Substitutions in an antibody Fv directed at a Chitinophagaceae helix-turn-helix protein

The target is a helix-turn-helix protein from Chitinophagaceae, possibly a single domain of it.

Target sequence (residues cited without a prefix): MAKSDKQPTVKQLSDSDIDQIFSRIGKILKEKRKQMDISLDDLAYESGVSRSTLTRMLDGEDVNVRNLLKVVYSLNLSIDQVISFKK

Starting Fv (heavy chain H: and light chain L:, each numbered sequentially): VH: QVQLQESGPGLVKPSETLSLTCTVSGGSGILRFQLRGWIRQPPGKGLEWIGSISRSGSTYYNPSLKSRVTISVDTSKNQFSLKMNSMTAADTAVYYCARLSYVLIGDDIRYPLGYVAYWGQGTLVTVSS VL: QSALTQPPSVSGAPGQRVAISCTGSSANIGGGNPVHWYQQLPRTAPKLLIYGSNKRASGVPDRFSGSQSGTSASLVITGLQPEDEADYFCQSTDSSGRALVFGTGTKVTVL

In silico complex, binder last:
Amino acid sequence: MAKSDKQPTVKQLSDSDIDQIFSRIGKILKEKRKQMDISLDDLAYESGVSRSTLTRMLDGEDVNVRNLLKVVYSLNLSIDQVISFKK
Amino acid sequence: QVQLQESGPGLVKPSETLSLTCTVSGGSGILRFQLRGWIRQPPGKGLEWIGSISRSGSTYYNPSLKSRVTISVDTSKNQFSLKMNSMTAADTAVYYCARLSYVLIGDDIRYPLGYVAYWGQGTLVTVSS
Amino acid sequence: QSALTQPPSVSGAPGQRVAISCTGSSANIGGGNPVHWYQQLPRTAPKLLIYGSNKRASGVPDRFSGSQSGTSASLVITGLQPEDEADYFCQSTDSSGRALVFGTGTKVTVL
């Protein structure tokens, strides 16, 4: 007979934690674009991601992973340089 | 700050091929992420676009020059080059290499509209027999 | 392919306002393609002055301004200075967006 009257506690990312991760992503991408001395329109054309989506991404807003991958690749970064769960 | 420097011969004989190289320095720009171009200016005259090369390697040439112009890139050396064959006295000009940038209309990425963000210093090429 | 038309020259005294027109066609400016402006000081390479029709490049004084309407664009210099004596070129793109189309150039003389 299974005994399980106590559920294990599962740690979940909070909405605040996720917002911080996206904020850090936006800052990293902003800095890299400035280092490469390319405009927002240049990055939009080169990545295939619209200027409005780039603006949201660089401001730390939630965007889909497909667009994030396109921008990270265009800036010659790897995903592990951009995404971190560290506080 | 991005810097561009043209190099190549200043004198070319009629019917020969001009070969110029542009070396890009400064900034952290990777050549494959930049639109590049060549523009010339006959002494005392206006500016003429020769051609451009995109990040994907697609080339675009001035229709009046297209038959004798080739633009290429060497990303390993951060360089791009111009070859123009069958030179004549009418081709005597200052030749500029250029880093181009885009302007987009609204959110439409299909039609990037180019302008010259940075000009090289220019090199005078004289075609004389 | 066809050049944008500019007046060959304009002149003004120090402190005055001068305007340089740039006239194209429906294939370029009239199609909504932005206009850019370059300053070429004597014996130097051109330098970006205005891009996207009305945006100043870094370091360009606010006495330079650009505008665009219909098939034409205009560069205005207010408070004209002796160092503004130069050639000025407008530029747009053709209907494909790929070819750069330059203006014929305008010499600005400061009297």
């Amino acid at each position: 007979m299974a005994k399980s009257d106590k559920q294990p506690t599962v740690k979940q990312l909070s909405d605040s934690d996720i917002d911080q991760i996206f904020s850090r992503i936006g800052k990293i991408l902003k800095e890299k674009r400035k280092q490469m001395d390319i405009s927002l329109d240049d990055l939009a054309y080169e990545s295939g991601v619209s200027r409005s989506t780039l603006t949201r991404m660089l401001d730390g807003e939630d965007v889909n992973v497909r667009n994030l991958l396109k921008v990270v690749y265009s800036l010659n970064l790897s995903i592990d340089q951009v995404i971190s769960f560290k506080k | 700050q991005v810097q561009l420097q043209e190099s190549g011969p200043g004198l070319v004989k009629p019917s020969e091929t001009l070969s110029l190289t542009c070396t890009v320095s400064g900034g952290s720009g990777i050549l494959r992420f930049q639109l590049r171009g060549w523009i010339r200016q006959p002494p005392g005259k206006g500016l003429e676009w020769i051609g451009s090369i995109s990040r994907s390697g697609s080339t675009y040439y001035n229709p009046s020059l297209k038959s004798r112009v080739t633009i290429s890139v060497d990303t390993s050396k951060n360089q791009f080059s111009l070859k123009m064959n069958s030179m004549t006295a009418a081709d005597t000009a200052v030749y500029y290499c250029a880093r181009l940038s885009y302007v987009l209309i609204g959110d439409d990425i299909r039609y990037p509209l180019g302008y010259v963000a940075y000009w090289g210093q220019g090199t005078l090429v004289t075609v004389s027999s | 392919q066809s050049a944008l038309t500019q007046p060959p020259s304009v002149s003004g005294a120090p402190g005055q306002r001068v305007a340089i027109s740039c006239t194209g066609s429906s294939a370029n400016i009239g199609g909504g393609n932005p206009v850019h402006w370059y300053q070429q000081l004597p014996r130097t390479a051109p330098k970006l002055l205005i891009y996207g029709s009305n945006k100043r490049a870094s370091g360009v004084p606010d006495r330079f301004s650009g505008s665009q309407s219909g098939t034409s664009a205009s560069l205005v210099i207010t408070g004209l200075q002796p160092e503004d004596e130069a050639d000025y070129f407008c530029q747009s793109t053709d209907s494909s967006g790929r070819a750069l189309v330059f203006g014929t150039g305008t010499k600005v003389t400061v009297l």

All structures here are computed rather than measured, so every effect on binding is a prediction.

1. The predicted outcome of H:Gly27Leu + H:Gly106Lys + H:Pro112Trp is a loss of binding relative to the starting Fv, the initial reference. In the reference, H:Gly27 grazes target Gln35, while in CDR-H3 the H:Gly106 backbone hydrogen-bonds to Arg51 and H:Pro112 rests on Tyr45. The mutant cannot be placed reliably on the target. Glycine and proline both shape loops, so replacing them may disturb the backbone as well as add bulk.

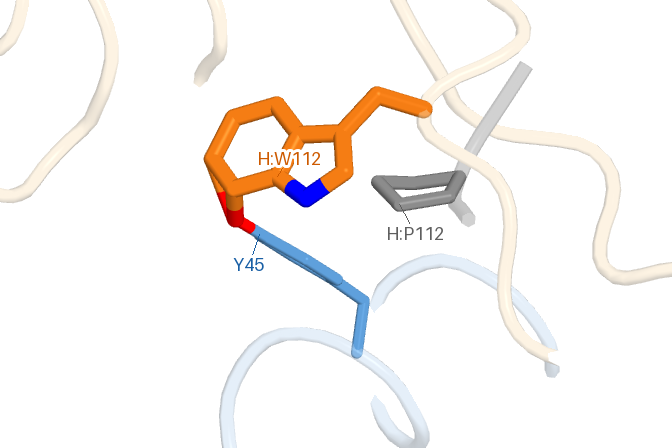
H:Pro112Trp beside target Tyr45, with the old side chain gray, the new one orange and the target blue. Only one of the repeated predictions is pictured each time, with dashes for its possible hydrogen bonds; the discussion ignores those that don't recur across predictions.

2. For H:Leu104Met, the predicted change in binding is a decrease. H:Leu104, in CDR-H3, lies against helical Asp41 of the target and hydrogen-bonds to it through the backbone. With methionine, the model settles on no dependable binding mode. Both side chains are hydrophobic, which suggests that the branched, less flexible shape of leucine matters here.

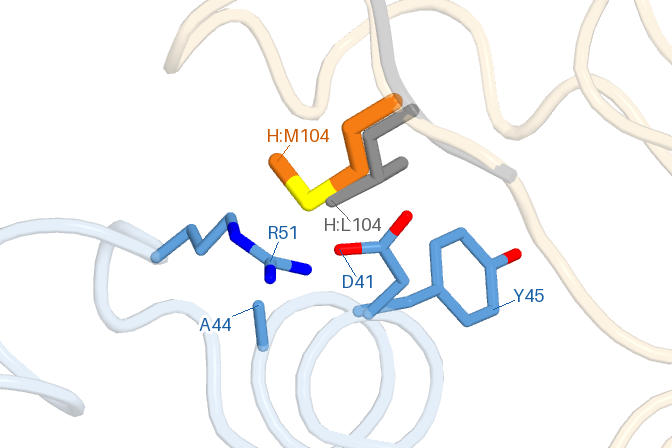
H:Leu104Met with target Asp41, Ala44, Tyr45 and Arg51.

3. Carrying H:Gln34His + H:Ile109Leu + L:Arg98Lys, the binder is predicted to bind better than the reference, and takes its place. In CDR-H1, H:Gln34 has no steady contact, whereas histidine brushes target Met36, Asp37 and Ile38. H:Leu109 keeps the isoleucine's packing on Ala44 and Gly48 and also reaches Ser50, perhaps because it branches farther from the backbone. Neither residue at L:98 engages the target. Closer heavy-chain packing is a plausible cause, although no substitution is tested alone.

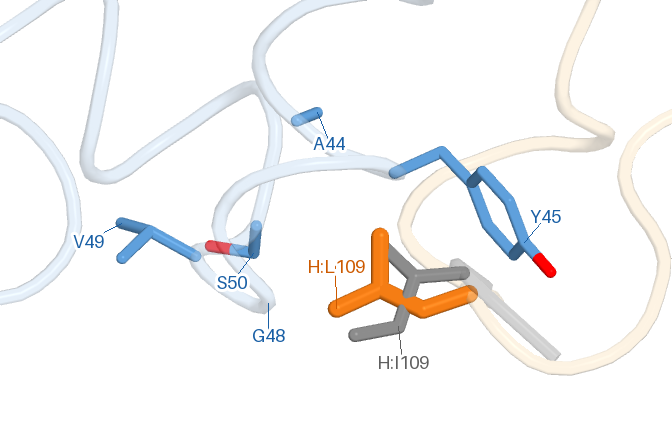
H:Ile109Leu with target Ala44, Tyr45, Gly48, Val49 and Ser50.

4. Modeled against the target, mutant H:Phe33Ala + H:His34Tyr + H:Gly106Tyr shows a large loss in affinity. Alanine removes the ring that packs on Met36 and Ile38. The tyrosines put large side chains at the light H:His34 contact and at the glycine whose backbone binds Arg51. No credible complex emerges, and lost hydrophobic packing cannot be separated from possible crowding.

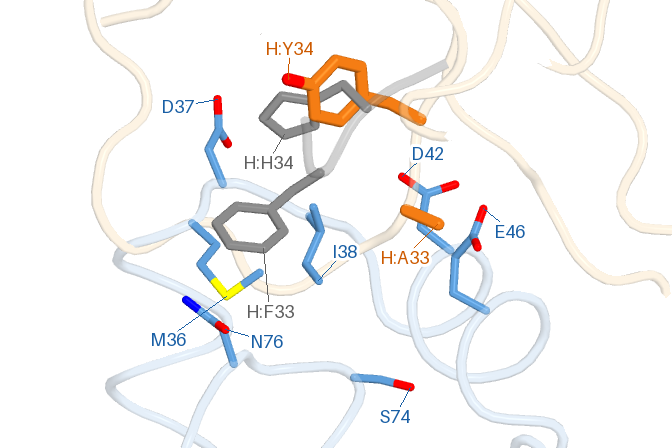
H:Phe33Ala + H:His34Tyr, laid onto the earlier design's pose, near target Met36, Asp37, Ile38 and Asn76.

5. The predicted affinity of the H:Arg55Lys + H:Ser101Arg + H:Asp107Leu mutant falls sharply. In the reference, H:Arg55 of CDR-H2 forms a salt bridge with target Glu46, H:Ser101 hydrogen-bonds to Asp42, and H:Asp107 hydrogen-bonds to Arg51 and Ser52. The mutant's position is uncertain. Lysine keeps the charge but not the geometry of arginine, arginine is much longer than serine, and a leucine side chain cannot hydrogen-bond, so any of these polar contacts may suffer.

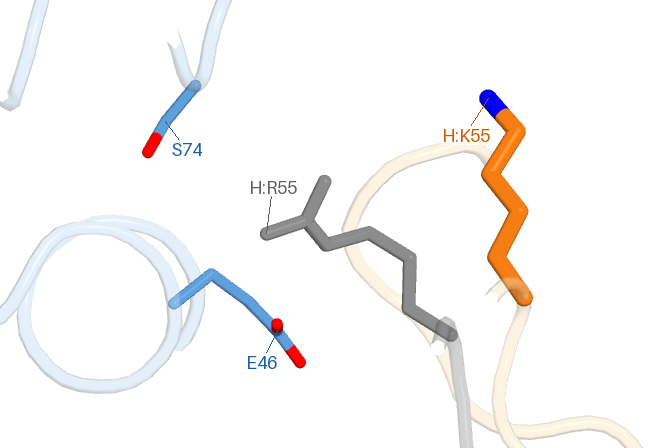
H:Arg55Lys, laid onto the earlier design's pose, with target Glu46 and Ser74.

6. The outcome of H:Phe33Leu + H:Val103Lys + H:Tyr118Phe is a large predicted loss of binding, with no trustworthy placement on the target. Leucine offers Met36 and Ile38 less surface than the phenyl ring does. Lysine brings a long, charged chain where H:Val103 just touches Asp41, and phenylalanine lacks the hydroxyl with which H:Tyr118 can hydrogen-bond to Asp37. Each could contribute.

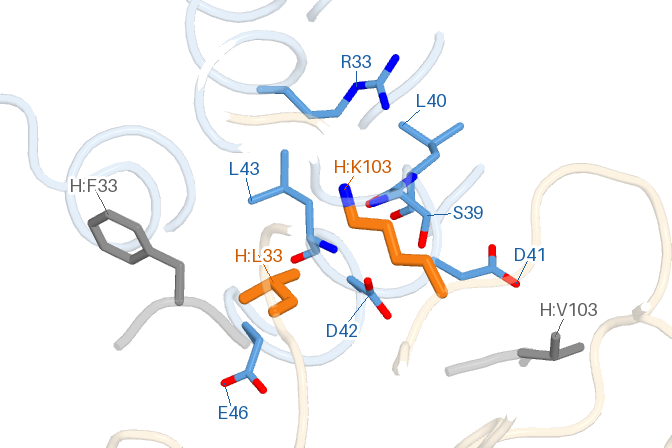
H:Phe33Leu + H:Val103Lys, laid onto the earlier design's pose, with target residues including Ser39, Asp41, Asp42 and Glu46.

7. For H:Leu104Phe + H:Leu109Ile + H:Tyr118Phe, the computed change in binding is a steep decrease. The mutant enlarges the residue on target Asp41, reverses the earlier substitution over Ala44, Gly48 and Ser50, and again removes the H:Tyr118 hydroxyl. Its binding mode is unresolved. Substitutions that look conservative may add up to a poor fit against a helix and its adjoining loop.

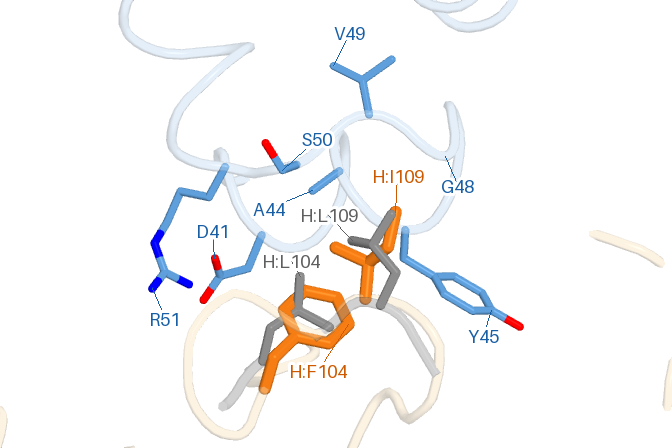
H:Leu109Ile + H:Leu104Phe with target Asp41, Ala44, Tyr45, Gly48 and Ser50.

8. Carrying H:His34Arg + H:Arg55Asn + H:Arg110Pro, the binder is impaired in predicted binding. H:Arg34 packs on target Ile38 and forms a salt bridge with Asp42, but the short, neutral H:Asn55 gives up the bridge to Glu46. Position H:110 makes no steady contact in either form. Elsewhere, H:Leu104 gains Tyr45, H:Phe33 loses Met36, and H:Asp107 loses Ser50 and the Ser52 backbone. The new ion pair apparently does not repay these losses.

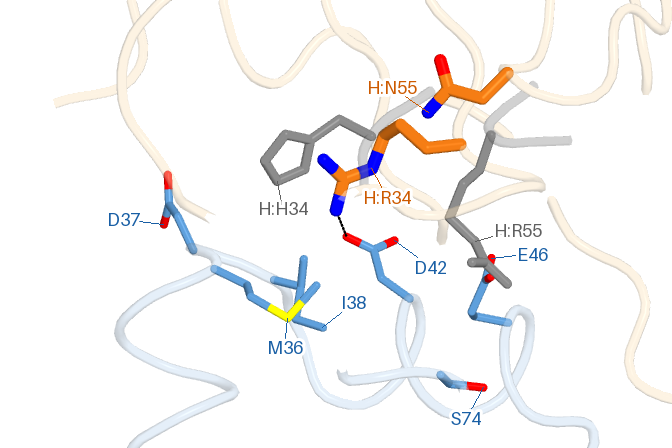
H:His34Arg + H:Arg55Asn with target Met36, Ile38, Asp42 and Glu46.

9. Mutant H:Ser28Glu + H:His34Asn + H:Leu109Ile shows a large loss in modeled affinity. In the reference, H:Ser28 skims target Gln35 and Met36, H:His34 skims Met36 through Ile38, and H:Leu109 covers Ala44, Gly48 and Ser50. The mutant has no well-defined orientation. It replaces both heavy-chain residues introduced in mutant 3, which may explain the loss, though the added negative charge could also count.

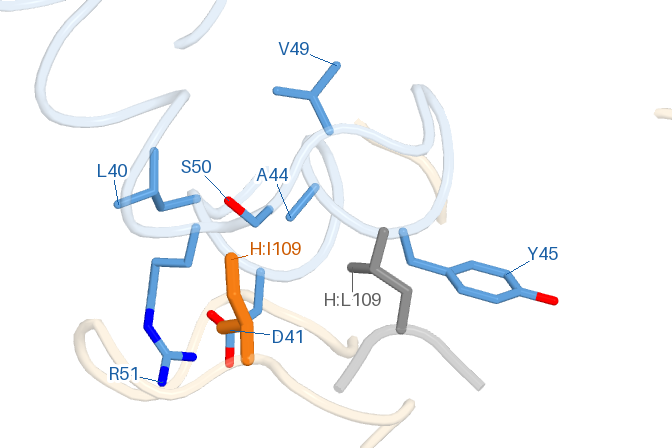
H:Leu109Ile, laid onto the earlier design's pose, with target Ala44, Tyr45, Val49 and Ser50.

10. The predicted affinity of the H:Arg36Trp + H:Tyr60Asn + H:Tyr111Arg mutant increases, and it becomes the reference. These positions lie in CDR-H1, CDR-H2 and CDR-H3, respectively, and none touches the target steadily before or after. Contacts therefore do not explain the gain; an indirect effect on the loops is possible.

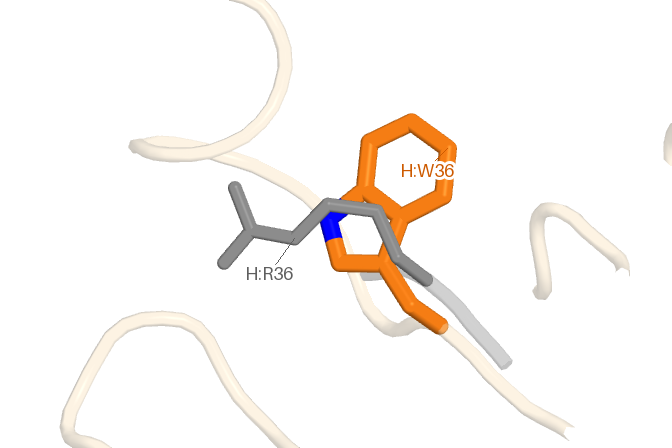
H:Arg36Trp, with no target residue near enough to be drawn.

11. The outcome of H:Leu35Pro is a large gain in predicted binding, and this mutant is the new reference. Neither residue contacts the target steadily, but nearby H:Phe33 shifts from target Ser74 to Leu75 and Asn76, and H:Arg55 gains a hydrogen bond to the Ser74 backbone. H:Asp107 loses its hydrogen bonds to Ser52. Proline restricts the backbone and may hold CDR-H1 in a shape that seats the phenyl ring better.

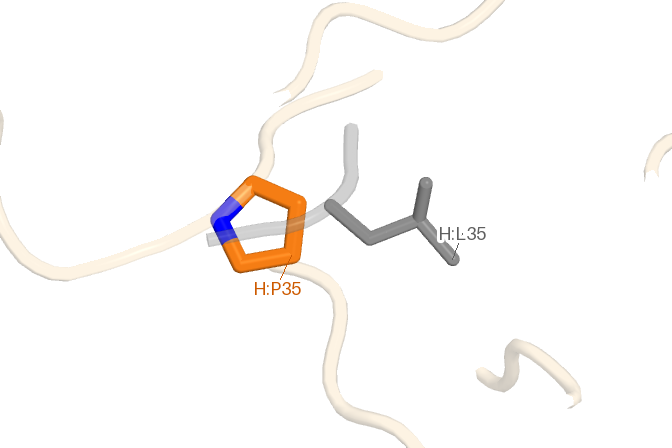
H:Leu35Pro, with no target residue within drawing range.

12. For H:Arg55Ile + H:Tyr102His + H:Leu104Phe, the expected change in binding is a large decrease. H:Ile55 still packs on target Glu46 but loses the hydrogen bond to Ser74. H:Tyr102 packs on Tyr45 and binds Asp42 through its backbone; histidine bonds to Asp42 but leaves Tyr45. H:Phe104 touches both Asp41 and Tyr45, while H:Arg99 loses packing on Asp37 and H:Leu109 on Val49. The new aromatic contact seems a poor exchange for the original arrangement.

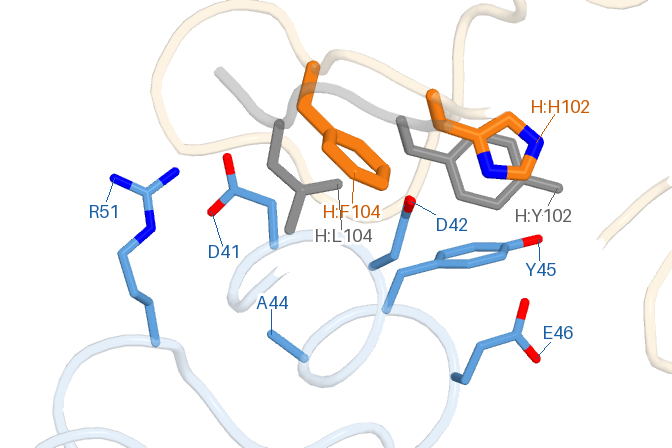
H:Tyr102His + H:Leu104Phe with target Asp41, Asp42 and Tyr45.

13. Carrying H:Phe33Tyr + H:Ser101Asp + H:Pro112Ala, the binder is predicted to be severely impaired, and its placement is unreliable. Tyrosine adds a hydroxyl to a ring lying among target Met36, Ile38, Leu75 and Asn76. Aspartate replaces the serine bonded to Asp42, probably setting like charges together. Alanine removes the proline ring from Tyr45. The individual costs remain unknown.

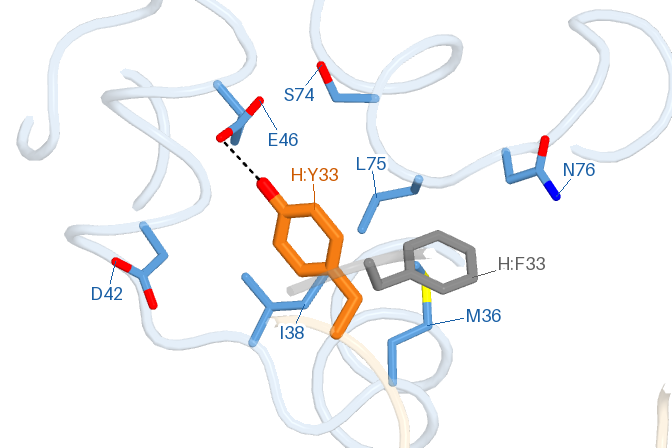
H:Phe33Tyr with target Met36, Ile38, Leu75 and Asn76.

14. Modeled against the target, mutant H:Arg32Gly shows a large loss in affinity. H:Arg32 packs on Asn76, in a target loop, and glycine leaves no steady contact. H:Phe33 also loses Leu75, H:His34 loses Ile38, and H:Arg99 loses packing on Asp37. A returning H:Arg55 salt bridge to Glu46 and H:Asp107 hydrogen bond to Ser52 do not compensate. Glycine probably loosens CDR-H1, so the damage extends beyond the missing side chain.

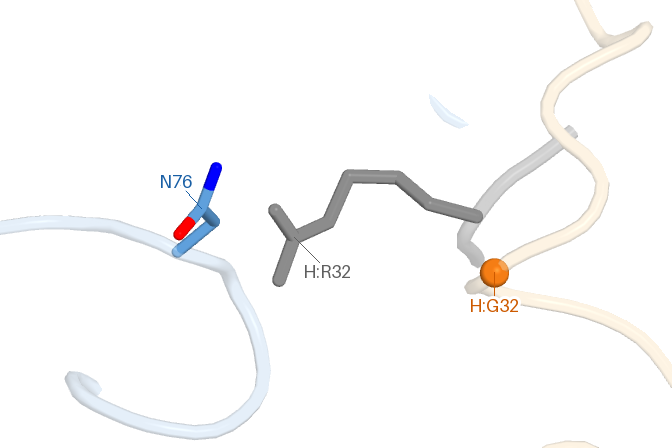
H:Arg32Gly beside target Asn76.

15. The computed affinity of the H:Val103Lys mutant drops steeply. Valine lightly touches target Asp41; lysine lightly touches Asp42 and forms no salt bridge, despite the acidic surroundings. H:Leu109 also loses its packing on Val49. These modest changes do not fully explain the result, but the β-branched valine may support the conformation of CDR-H3. This substitution could likewise account for the loss in mutant 6.

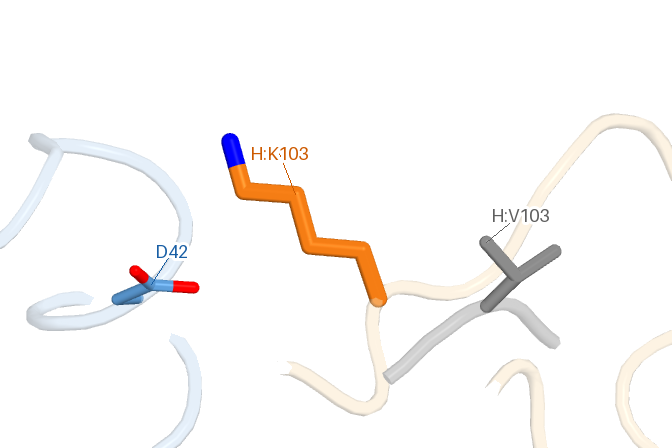
H:Val103Lys beside target Asp42, with the old binder laid onto the new pose.

16. The predicted outcome of H:Ile30Phe + H:Arg99His + H:Pro112Arg is a large loss of binding. In the reference, H:Ile30 packs on target Met36, H:Arg99 forms a salt bridge with Asp37, and H:Pro112 lies on Tyr45. No convincing complex is obtained for the mutant. Histidine, shorter and mostly neutral, is unlikely to sustain the bridge, and the other substitutions enlarge residues already against the target.

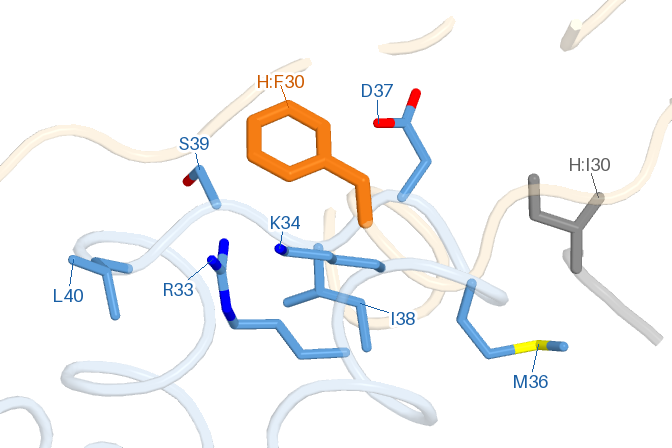
H:Ile30Phe, laid onto the earlier design's pose, with target Lys34, Met36, Asp37 and Ile38.

17. For H:Asp107Leu, the predicted change in binding is a decrease. The aspartate forms a salt bridge with target Arg51 and a hydrogen bond to its backbone, whereas leucine makes no steady contact. H:Leu104 gains packing on Tyr45, which does not offset the loss. Although similar in size, leucine lacks the carboxylate that appears to suit this basic site.

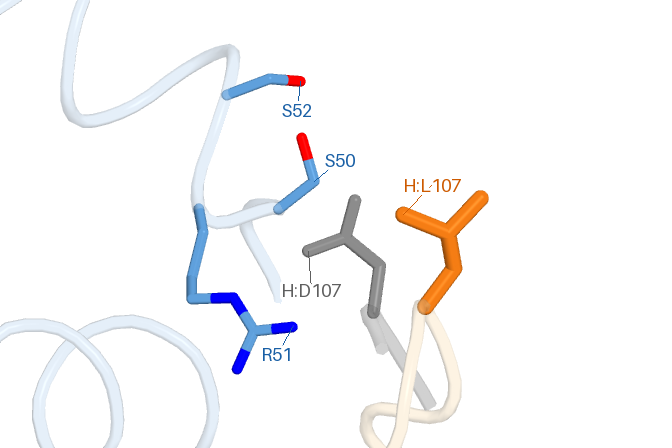
H:Asp107Leu with target Ser50, Arg51 and Ser52.

18. Carrying H:Phe33Trp + H:Leu104Asp + H:Asp107Leu, the binder is greatly impaired in predicted binding, and its orientation is indeterminate. Tryptophan may be too large for the site formed by target Met36, Ile38, Leu75 and Asn76. H:Asp104 puts a negative charge where leucine packs on Asp41, and H:Leu107 again removes the partner of Arg51. The loss exceeds that of H:Asp107Leu alone, implicating at least one of the other substitutions.

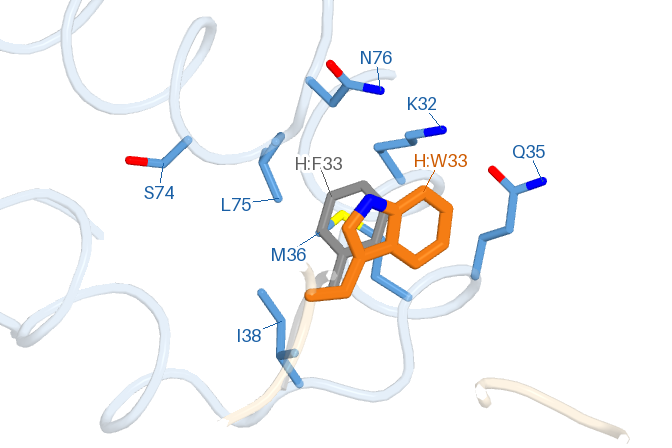
H:Phe33Trp with target Met36, Ile38, Leu75 and Asn76.

The best design overall is mutant 11, which carries H:Gln34His + H:Leu35Pro + H:Arg36Trp + H:Tyr60Asn + H:Ile109Leu + H:Tyr111Arg + L:Arg98Lys. Its interface is modeled with confidence, and it is predicted to bind far better than the starting Fv.

Final sequence: VH: QVQLQESGPGLVKPSETLSLTCTVSGGSGILRFHPWGWIRQPPGKGLEWIGSISRSGSTNYNPSLKSRVTISVDTSKNQFSLKMNSMTAADTAVYYCARLSYVLIGDDLRRPLGYVAYWGQGTLVTVSS VL: QSALTQPPSVSGAPGQRVAISCTGSSANIGGGNPVHWYQQLPRTAPKLLIYGSNKRASGVPDRFSGSQSGTSASLVITGLQPEDEADYFCQSTDSSGKALVFGTGTKVTVL

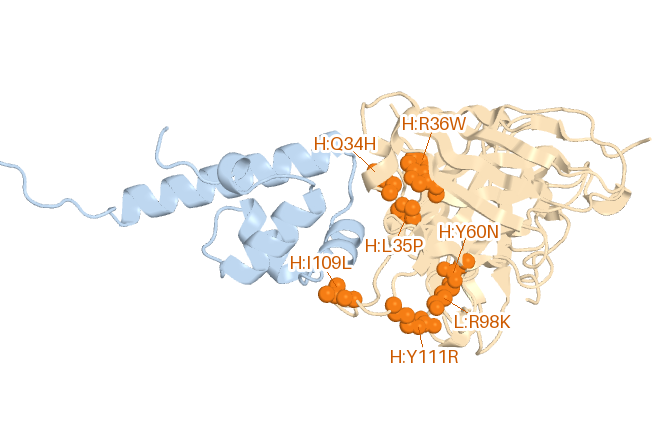
The whole final complex, with the target pale blue, the binder pale orange and side chains that differ from the start as orange spheres.

The predictions favor a heavy-chain interface that joins hydrophobic packing to precisely placed polar groups. In CDR-H1, they favor a phenyl ring at H:33 against target Met36, Ile38, Leu75 and Asn76. It is flanked by H:Ile30 on Met36, H:Arg32 on Asn76, and H:His34, which packs on Ile38 and hydrogen-bonds to the Met36 backbone. Proline at H:35 appears to support this arrangement without touching the target.

Along the target's acidic stretch, the favored partners are H:Arg99 paired with Asp37, the small hydroxyl of H:Ser101 at Asp42, and H:Arg55 lying on Glu46 while bonding to the Ser74 backbone. The backbones of H:Tyr102 and H:Leu104 bind Asp42 and Asp41, respectively. The rings of H:Tyr102 and H:Pro112 cover Tyr45, and H:Leu109 fits over Ala44, Gly48 and Val49. Arg51 is met by the H:Gly106 backbone and a carboxylate at H:107.

Single substitutions argue most directly against glycine at H:32, lysine at H:103, methionine at H:104 and leucine at H:107. With less certainty, the combined mutants argue against resizing H:Phe33, replacing H:Gly106 or H:Pro112, and placing acids opposite Asp41 or Asp42. Adding positive charge near the acidic helix is not enough in itself: the predictions favor side chains that fit their sites and preserve the shape of the loops.